# Reading a binder interface: questions on a bacterial luciferase domain-containing protein

The target is a luciferase domain-containing protein from bacteria, possibly one domain of a longer chain.

Target sequence: MKEKLLDELMQIPGLEEKHWPGRDDGFSSLLYRGKEFAHFHDDFELDLKLTKTLIAREGLSHPENSRVHPNRSKNSQWIELPIVENSDVERIVQLVKMAIQKL

The binder is a minibinder of 80 residues.

Starting design: MSPRYRRLRRLIRRLLRRIRAGEVDVSAATEFALEQMERLLDAGELTDAQIAEGRAEILINDADAFDPDELAEIRRVLGQ

Predicted complex (target, then binder):
Amino acid sequence: MKEKLLDELMQIPGLEEKHWPGRDDGFSSLLYRGKEFAHFHDDFELDLKLTKTLIAREGLSHPENSRVHPNRSKNSQWIELPIVENSDVERIVQLVKMAIQKL
Amino acid sequence: MSPRYRRLRRLIRRLLRRIRAGEVDVSAATEFALEQMERLLDAGELTDAQIAEGRAEILINDADAFDPDELAEIRRVLGQ
């Protein structure tokens, strides 16, 4: 699922994936015109910076059983989005387009 | 260690502690920049150019993640 998501996201002009030296755990960041707005901790979720307003408007909530962000505040501008099925991919692409418009 | 570098070290370590405790959510770019500056500072190798790069990285990616007082401290202490 992550590979399919990346294939669609990389078609957006100005968007790129950055890998970090010393990270062999599948961690990578998404940048728009050099500004980080999202990252993957692994193949199963995207951590996306939106706004609290957009998170609320789009009906998004932080997962209660988050492995990678168990202590995240409900007031965070970052939202964890699962990448499990094709509808997740379509949804994340839409949210990413909203996120980069706010950059 | 100079008073300036002591202030840098204190700020960098406090920010990293808060990020690792989940008190502040930041980009990977910001956490990496802070970790690199801490490592270089502890090794006596941190340059003004590297401080400026780290400051820019933090402000570009996460200026809105910090309290107003903490953001002002970041700008001042890392801004030479």

## The site

Which surfaces meet? On the target, the aromatic residues Trp20, Phe27 and Trp78 lie among charged ones: Glu36, Lys35, Lys49, Arg23 and Arg72. The starting binder approaches with a loop (Asp25, Ser27), helix 2 (Ala28, Ala29, Phe32) and helix 3 (Asn61, Asp62, Asp64). Asp25 pairs with the target's Arg72, while Asp62 and Asp64 pair with its Lys49.

How are changes judged? Each round alters the current lead, at first the starting design, and a change is kept only if the result ranks better. Both the structures and the rankings are computed by a prediction model; no experiment has tested them.

## The loop facing Trp78 and Arg72

Round 1: what happens with histidine in place of Ser27, in the binder's loop?

Prediction: it ranks worse, and the current lead stays. Ser27 is a small residue resting against the target's Glu36 and Trp78. The model cannot place His27 reliably, so its new contacts are unknown. One possible reason is that the bulkier ring fits poorly where serine sat.

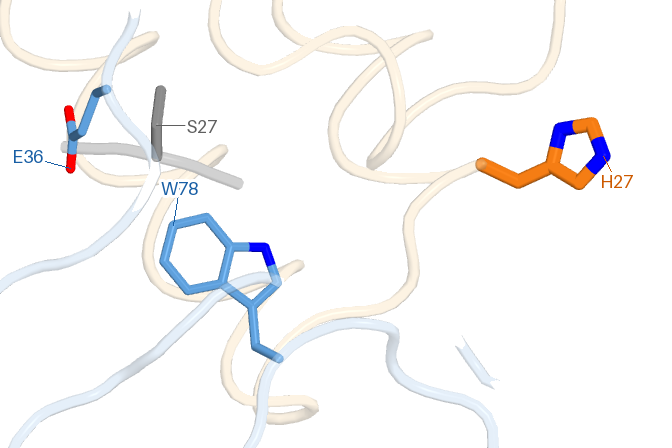
Histidine in place of Ser27, laid onto the earlier design's pose, with the old side chain in gray, the new one in orange and the target's Glu36 and Trp78 in blue. The close-ups each come from a single predicted structure, whose polar contacts are dashed; the description keeps to bonds found in a majority of the models.

Round 2: what does phenylalanine in place of Asp25 do, in the same loop?

Prediction: this ranks worse too, so the lead is unchanged. Asp25 forms a salt bridge with the target's Arg72, hydrogen-bonds to Ser76 and lies against Trp78. Phenylalanine has no charge to offer Arg72, which probably costs more than its ring can repay near Trp78. Its actual position is uncertain.

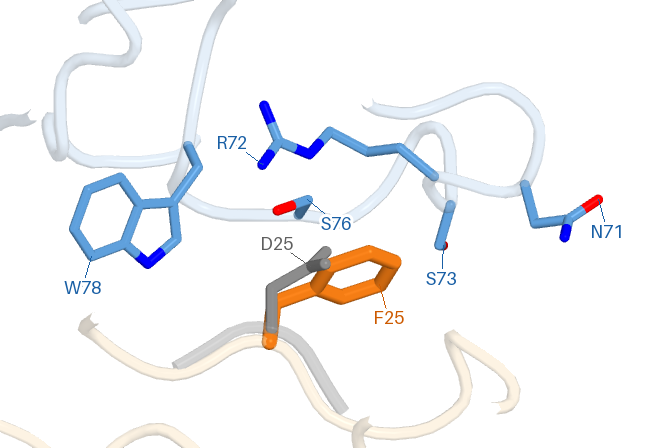
Phenylalanine in place of Asp25, laid onto the earlier design's pose, with the target's Asn71, Arg72, Ser73, Ser76 and Trp78.

Round 3: what if three changes come together, tyrosine in place of Asp25, glutamine in place of Ile60 and arginine in place of Asn61, the last two on helix 3?

Prediction: the trio ranks worse, and the lead holds. Asp25 again gives up its charge. Ile60 had only a marginal contact with the target's Lys35, while Asn61 hydrogen-bonded to the backbone of Glu36 and, through its own backbone, to Lys49. None of the new residues is placed with confidence. Losing the acid at 25 may contribute, but the round cannot divide the blame.

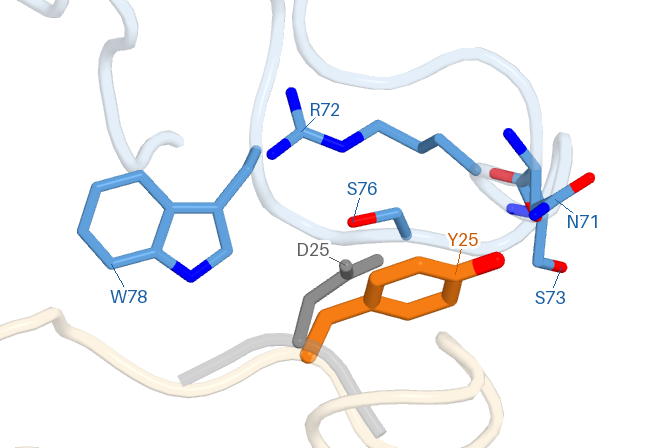
Tyrosine in place of Asp25, laid onto the earlier design's pose, with the target's Asn71, Arg72, Ser73, Ser76 and Trp78.

## Helix 2 over Trp20, and the neighboring loop

Round 4: what does arginine in place of Ala28 do, at the start of helix 2?

Prediction: it ranks far better and becomes the current lead. Ala28 already lay against the target's Trp20 and Phe27, with its backbone hydrogen-bonded to Glu36. Arg28 keeps all of this, despite bringing its positive charge close to the target's Arg23. The likely gain is a longer side chain covering more of the two aromatic residues.

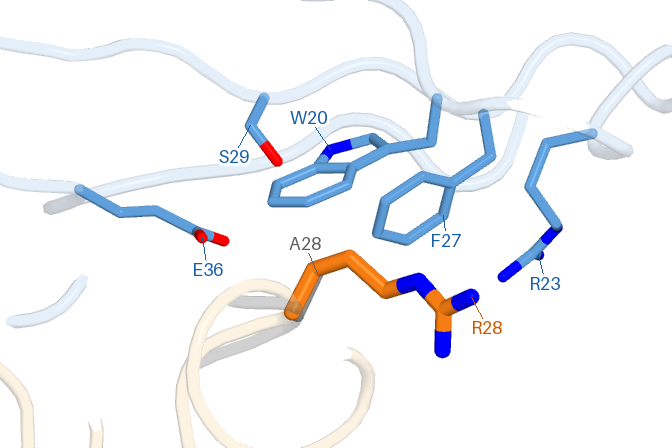
Arginine in place of Ala28, with the target's Trp20, Arg23, Phe27, Ser29 and Glu36.

Round 5: and aspartate in place of Gly22, in the loop before helix 2?

Prediction: the design ranks better, and the change is carried forward. Gly22 had only a slight contact with the target's Asn71. Asp22 hydrogen-bonds to His69 and to the backbone of Asn71, and rests against both residues. Glycine has no side chain to make such bonds, which probably explains the gain.

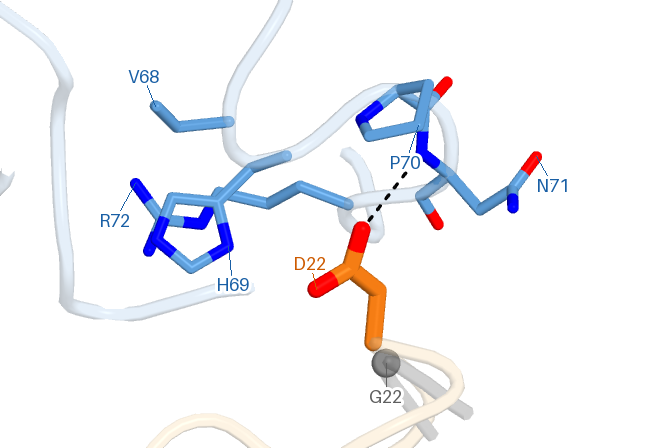
Aspartate in place of Gly22, with the target's Val68, His69, Pro70, Asn71 and Arg72.

Round 6: can valine stand in place of Asp25?

Prediction: the variant ranks far worse, leaving the lead as it was. Val25 still touches the target's Arg72 and Trp78, but the salt bridge to Arg72 and the hydrogen bonds to Ser76 and Trp78 are gone. Asp22 swings its attention to Arg72, forming a salt bridge there while losing its bond to the backbone of Asn71. That substitute seems not to make up for the missing acid at 25.

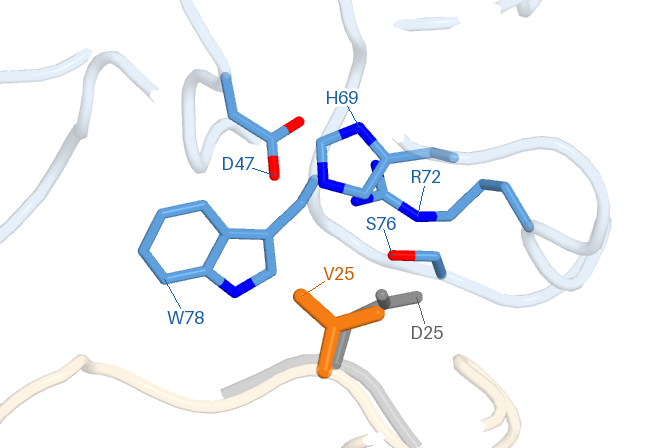
Valine in place of Asp25, with the target's Asp47, His69, Arg72, Ser76 and Trp78.

## Helix 3 near Lys49, and the loop at Arg72

Round 7: what follows from valine in place of Asn61, on helix 3?

Prediction: it ranks worse, and the lead remains. In this lead, Asn61 makes only light contact with the target's Lys35, Glu36 and Lys49. Val61 gains a backbone hydrogen bond to Lys49, and the binder's neighboring Asp62 gains a salt bridge to the same lysine. These contacts look like improvements, so they do not explain the lower rank.

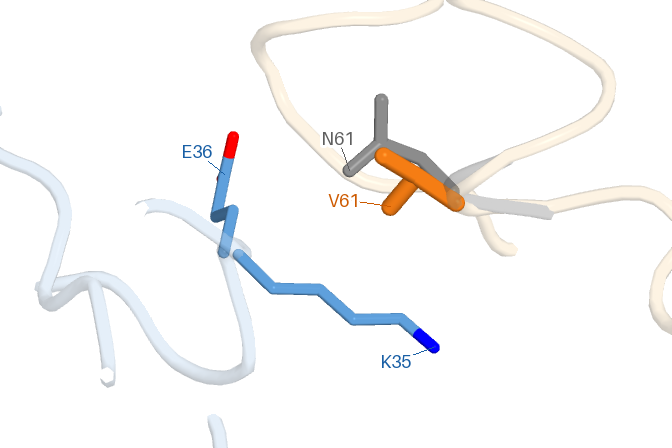
Valine in place of Asn61, with the target's Lys35 and Glu36.

Round 8: does glutamate in place of Asp25 serve as well, since it has the same charge?

Prediction: the swap ranks worse and is not kept. Glu25 keeps the salt bridge to the target's Arg72 and the hydrogen bond to Ser76, but loses its contacts with Trp78. Asp22 also loses its bond to the backbone of Asn71. Charge alone appears insufficient; the longer side chain probably fits this spot less well.

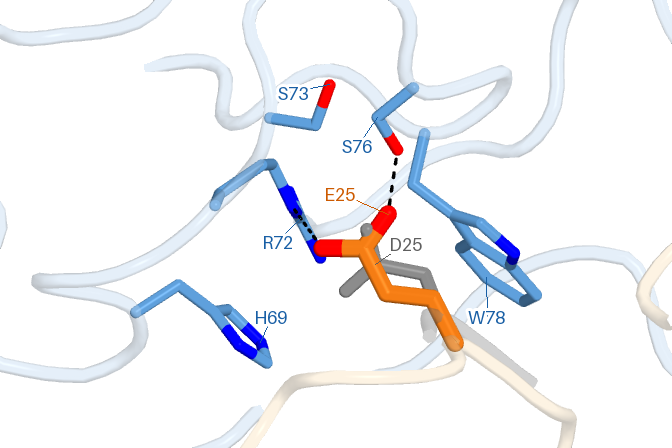
Glutamate in place of Asp25, with the target's His69, Arg72, Ser73, Ser76 and Trp78.

## Helix 2 beside Glu36

Round 9: what does serine in place of Ala29 bring, one step along helix 2?

Prediction: it ranks better and becomes the current lead. The backbone of residue 29 hydrogen-bonds to the target's Glu36 both before and after. Ser29 adds a second hydrogen bond to Glu36, which alanine's side chain cannot make. Elsewhere, Asn61 regains its bond to the backbone of Glu36, and Asp22 now touches Arg72. A small polar group beside an acid is a plausible source of the gain.

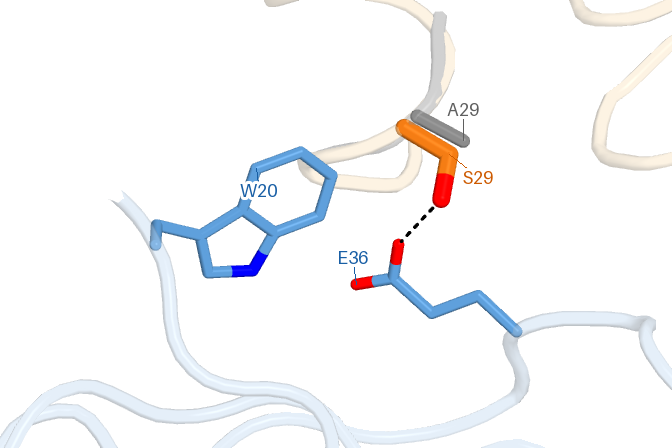
Serine in place of Ala29, with the target's Trp20 and Glu36.

Round 10: would asparagine in place of Ser29, also polar but larger, do the same job?

Prediction: no, it ranks far worse, and serine stays. Asn29 lies against the target's Trp20 and keeps the backbone bond to Glu36, but the extra hydrogen bond to Glu36 disappears. Polarity by itself is evidently not enough; serine's smaller size may suit the position better.

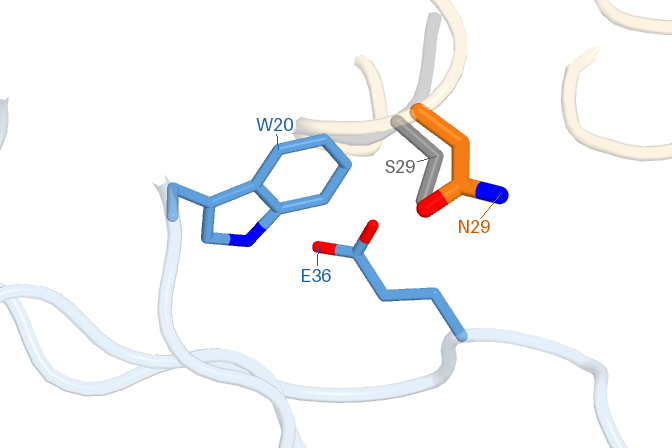
Asparagine in place of Ser29, with the target's Trp20 and Glu36.

Round 11: what about leucine in place of Phe32, further along helix 2?

Prediction: this ranks far worse, so the lead keeps Phe32. Leu32 still touches the target's Trp20 and also reaches Arg23, yet the binder's Arg28 loses its own contact with Trp20. Leucine is greasy but not aromatic, and a flat ring is probably the better partner for tryptophan.

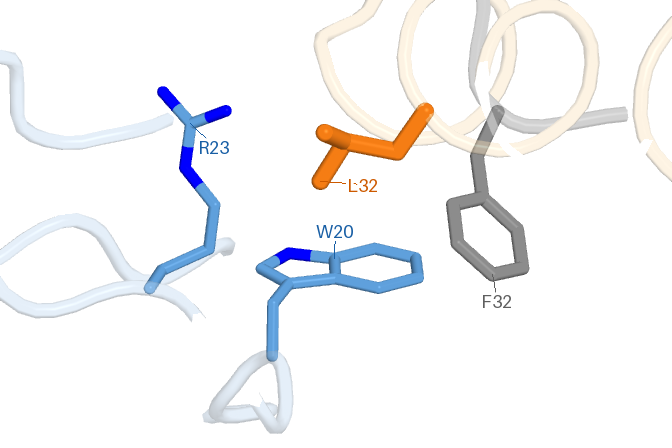
Leucine in place of Phe32, with the target's Trp20 and Arg23.

## The loop and helix 2 together

Round 12: now that the lead carries Ser29, does glutamate in place of Asp25 fare differently?

Prediction: it ranks worse once more, and the lead stands. The salt bridge to the target's Arg72 and the hydrogen bond to Ser76 survive, while contact with Trp78 is lost. Asp22 also gives up its contacts with His69 and Asn71. As before, the extra length seems to be the drawback, since the charge is the same.

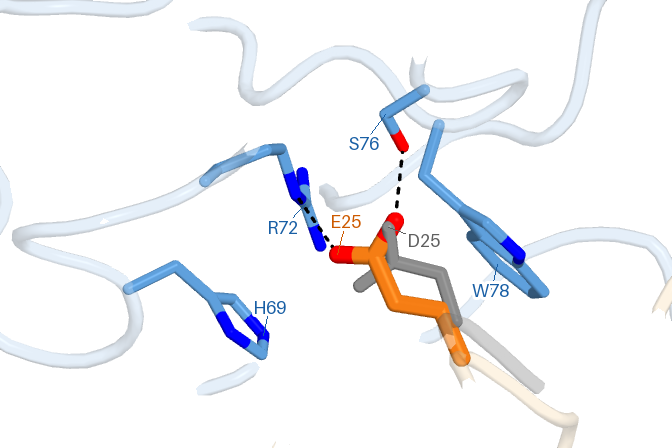
Glutamate in place of Asp25 in the lead carrying Ser29, with the target's His69, Arg72, Ser76 and Trp78.

Round 13: what if serine in place of Asp25, valine in place of Ser27 and lysine in place of Arg28 arrive together?

Prediction: the combination ranks far worse and is dropped. Asp25 held the target's Arg72 and Ser76, Ser27 sat against Glu36 and Trp78, and Arg28 covered Trp20 and Phe27. No replacement has a dependable position. Ser25 cannot supply the lost negative charge, a likely part of the cost, but the three effects cannot be separated.

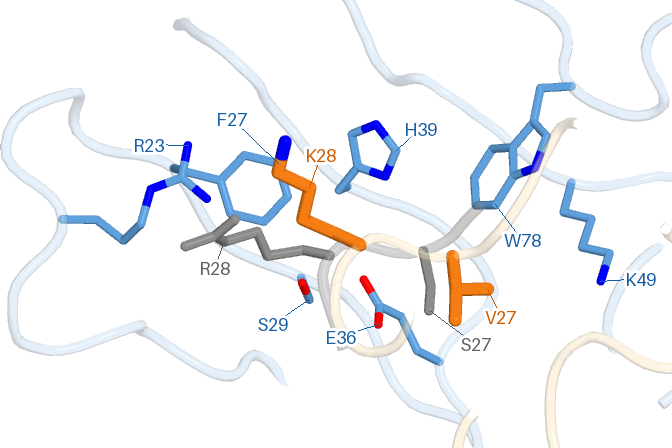
Lysine in place of Arg28 and valine in place of Ser27, with the target's Arg23, Phe27, Ser29, Glu36, His39, Lys49 and Trp78.

Round 14: and histidine in place of Asp22, asparagine in place of Asp25 and glutamine in place of Phe32?

Prediction: this set also ranks far worse, with the lead untouched. It removes both loop acids, which served the target's His69, Asn71, Arg72 and Ser76, along with the ring against Trp20. The new side chains are not placed reliably. Lost negative charge and lost aromaticity could both matter, in shares this round cannot reveal.

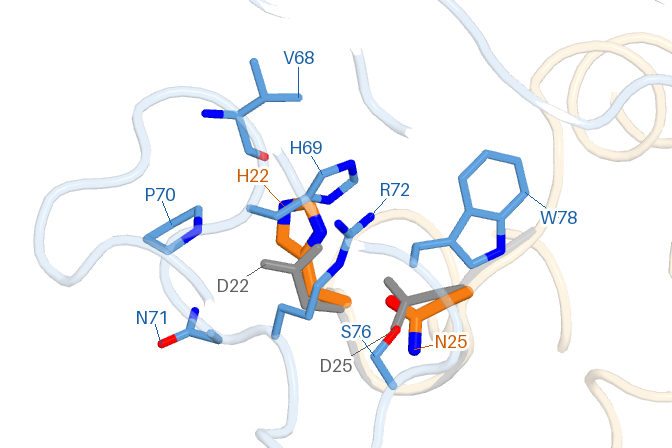
Histidine in place of Asp22 and asparagine in place of Asp25, laid onto the earlier design's pose, with the target's Val68, His69, Pro70, Asn71, Arg72, Ser76 and Trp78.

Round 15: what do tyrosine in place of Arg28, tyrosine in place of Phe32 and phenylalanine in place of Ile60 do together?

Prediction: the trio ranks better and becomes the current lead. Tyr28 keeps Arg28's contacts with the target's Trp20, Phe27 and Glu36 without the like charge near Arg23. Tyr32 still rests on Trp20. Phe60 now lies against Gly34 and Lys35, where Ile60 had little contact. More aromatic surface may help, but which change matters most is unknown.

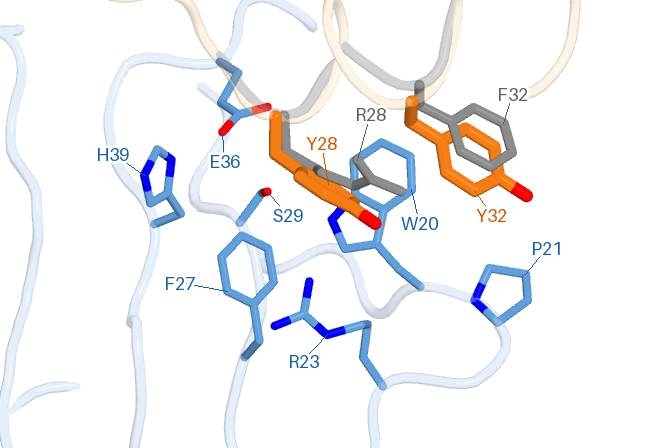
Tyrosine in place of Arg28 and tyrosine in place of Phe32, with the target's Trp20, Pro21, Arg23, Phe27, Ser29, Glu36 and His39.

## The start of helix 2

Round 16: can proline take the place of Tyr28?

Prediction: it ranks far worse, and Tyr28 stays. Pro28 touches the target's Trp20, Phe27, Glu36 and His39, more residues than tyrosine did, but the backbone hydrogen bond to Glu36 is lost. Proline's backbone nitrogen has no hydrogen to give, so this position probably cannot accept it cheaply. The neighboring Ser29 also loses its packing against Trp20 and Glu36.

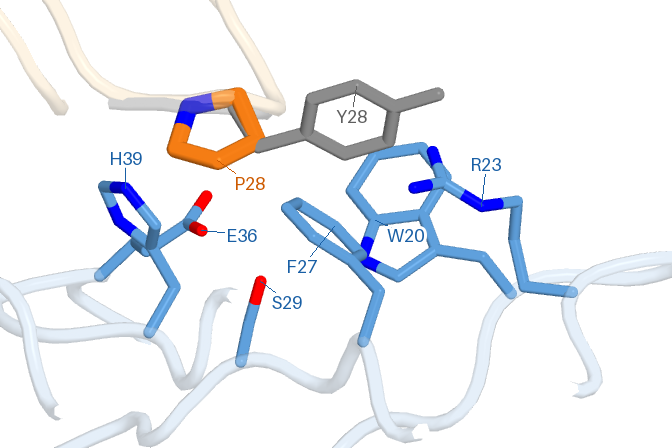
Proline in place of Tyr28, with the target's Trp20, Arg23, Phe27, Ser29, Glu36 and His39.

Round 17: and alanine in place of Tyr28?

Prediction: the design ranks worse, so tyrosine is retained. Ala28 still touches the target's Trp20 and Phe27 and keeps the backbone bond to Glu36, though Ser29 loses its packing on Glu36. With the same partners in reach, the smaller side chain probably just offers them less surface.

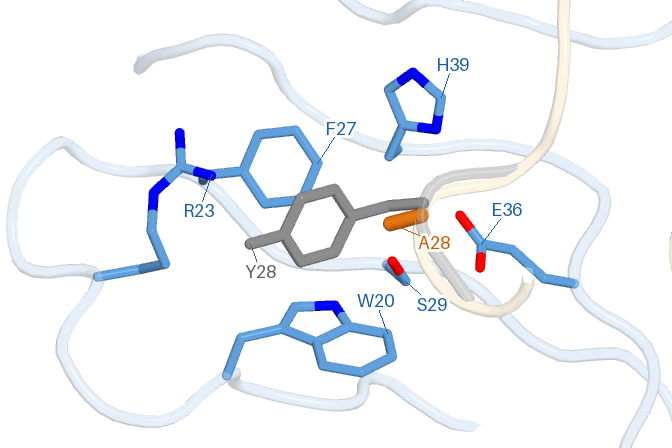
Alanine in place of Tyr28, with the target's Trp20, Arg23, Phe27, Ser29, Glu36 and His39.

## The whole interface

Where does the design end up? The overall best is the lead from round 15, which differs from the start by Asp22, Tyr28, Ser29, Tyr32 and Phe60. It is predicted to rank far better than the starting design.

Final design: MSPRYRRLRRLIRRLLRRIRADEVDVSYSTEYALEQMERLLDAGELTDAQIAEGRAEILFNDADAFDPDELAEIRRVLGQ

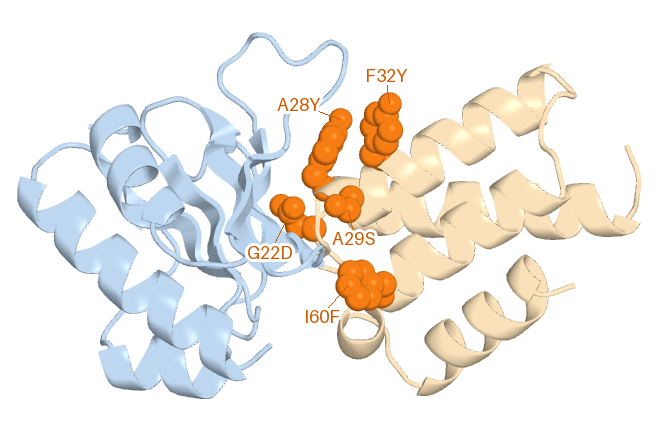
The whole final complex, with the target in pale blue, the binder in pale orange and the side chains that differ from the start as orange spheres.

What does this target want from a binder? The predictions favor acids in the loop. Aspartate at 25 is the most tested choice: every replacement ranks worse, including glutamate, so both the charge and the short length seem to matter for Arg72, Ser76 and Trp78. Aspartate at 22 improves on glycine by reaching His69 and Asn71. Ser27 is best left alone on present evidence, though valine there was tried only in company.

On helix 2, position 28 favors a large side chain over Trp20 and Phe27. Arginine and tyrosine both do well there, alanine is weaker, and proline, which loses the backbone bond to Glu36, is one to avoid. Position 29 favors serine, small and polar beside Glu36, over alanine and especially asparagine. Position 32 favors an aromatic ring on Trp20: leucine ranks far worse, while tyrosine is supported only as part of a trio.

On helix 3, phenylalanine at 60 is promising against Gly34 and Lys35 but was never tested alone. Asn61 is worth keeping, although the contacts do not show why valine falls short. Asp64, never varied, keeps its salt bridge to Lys49 in the final model, so an acid there is a sensible default.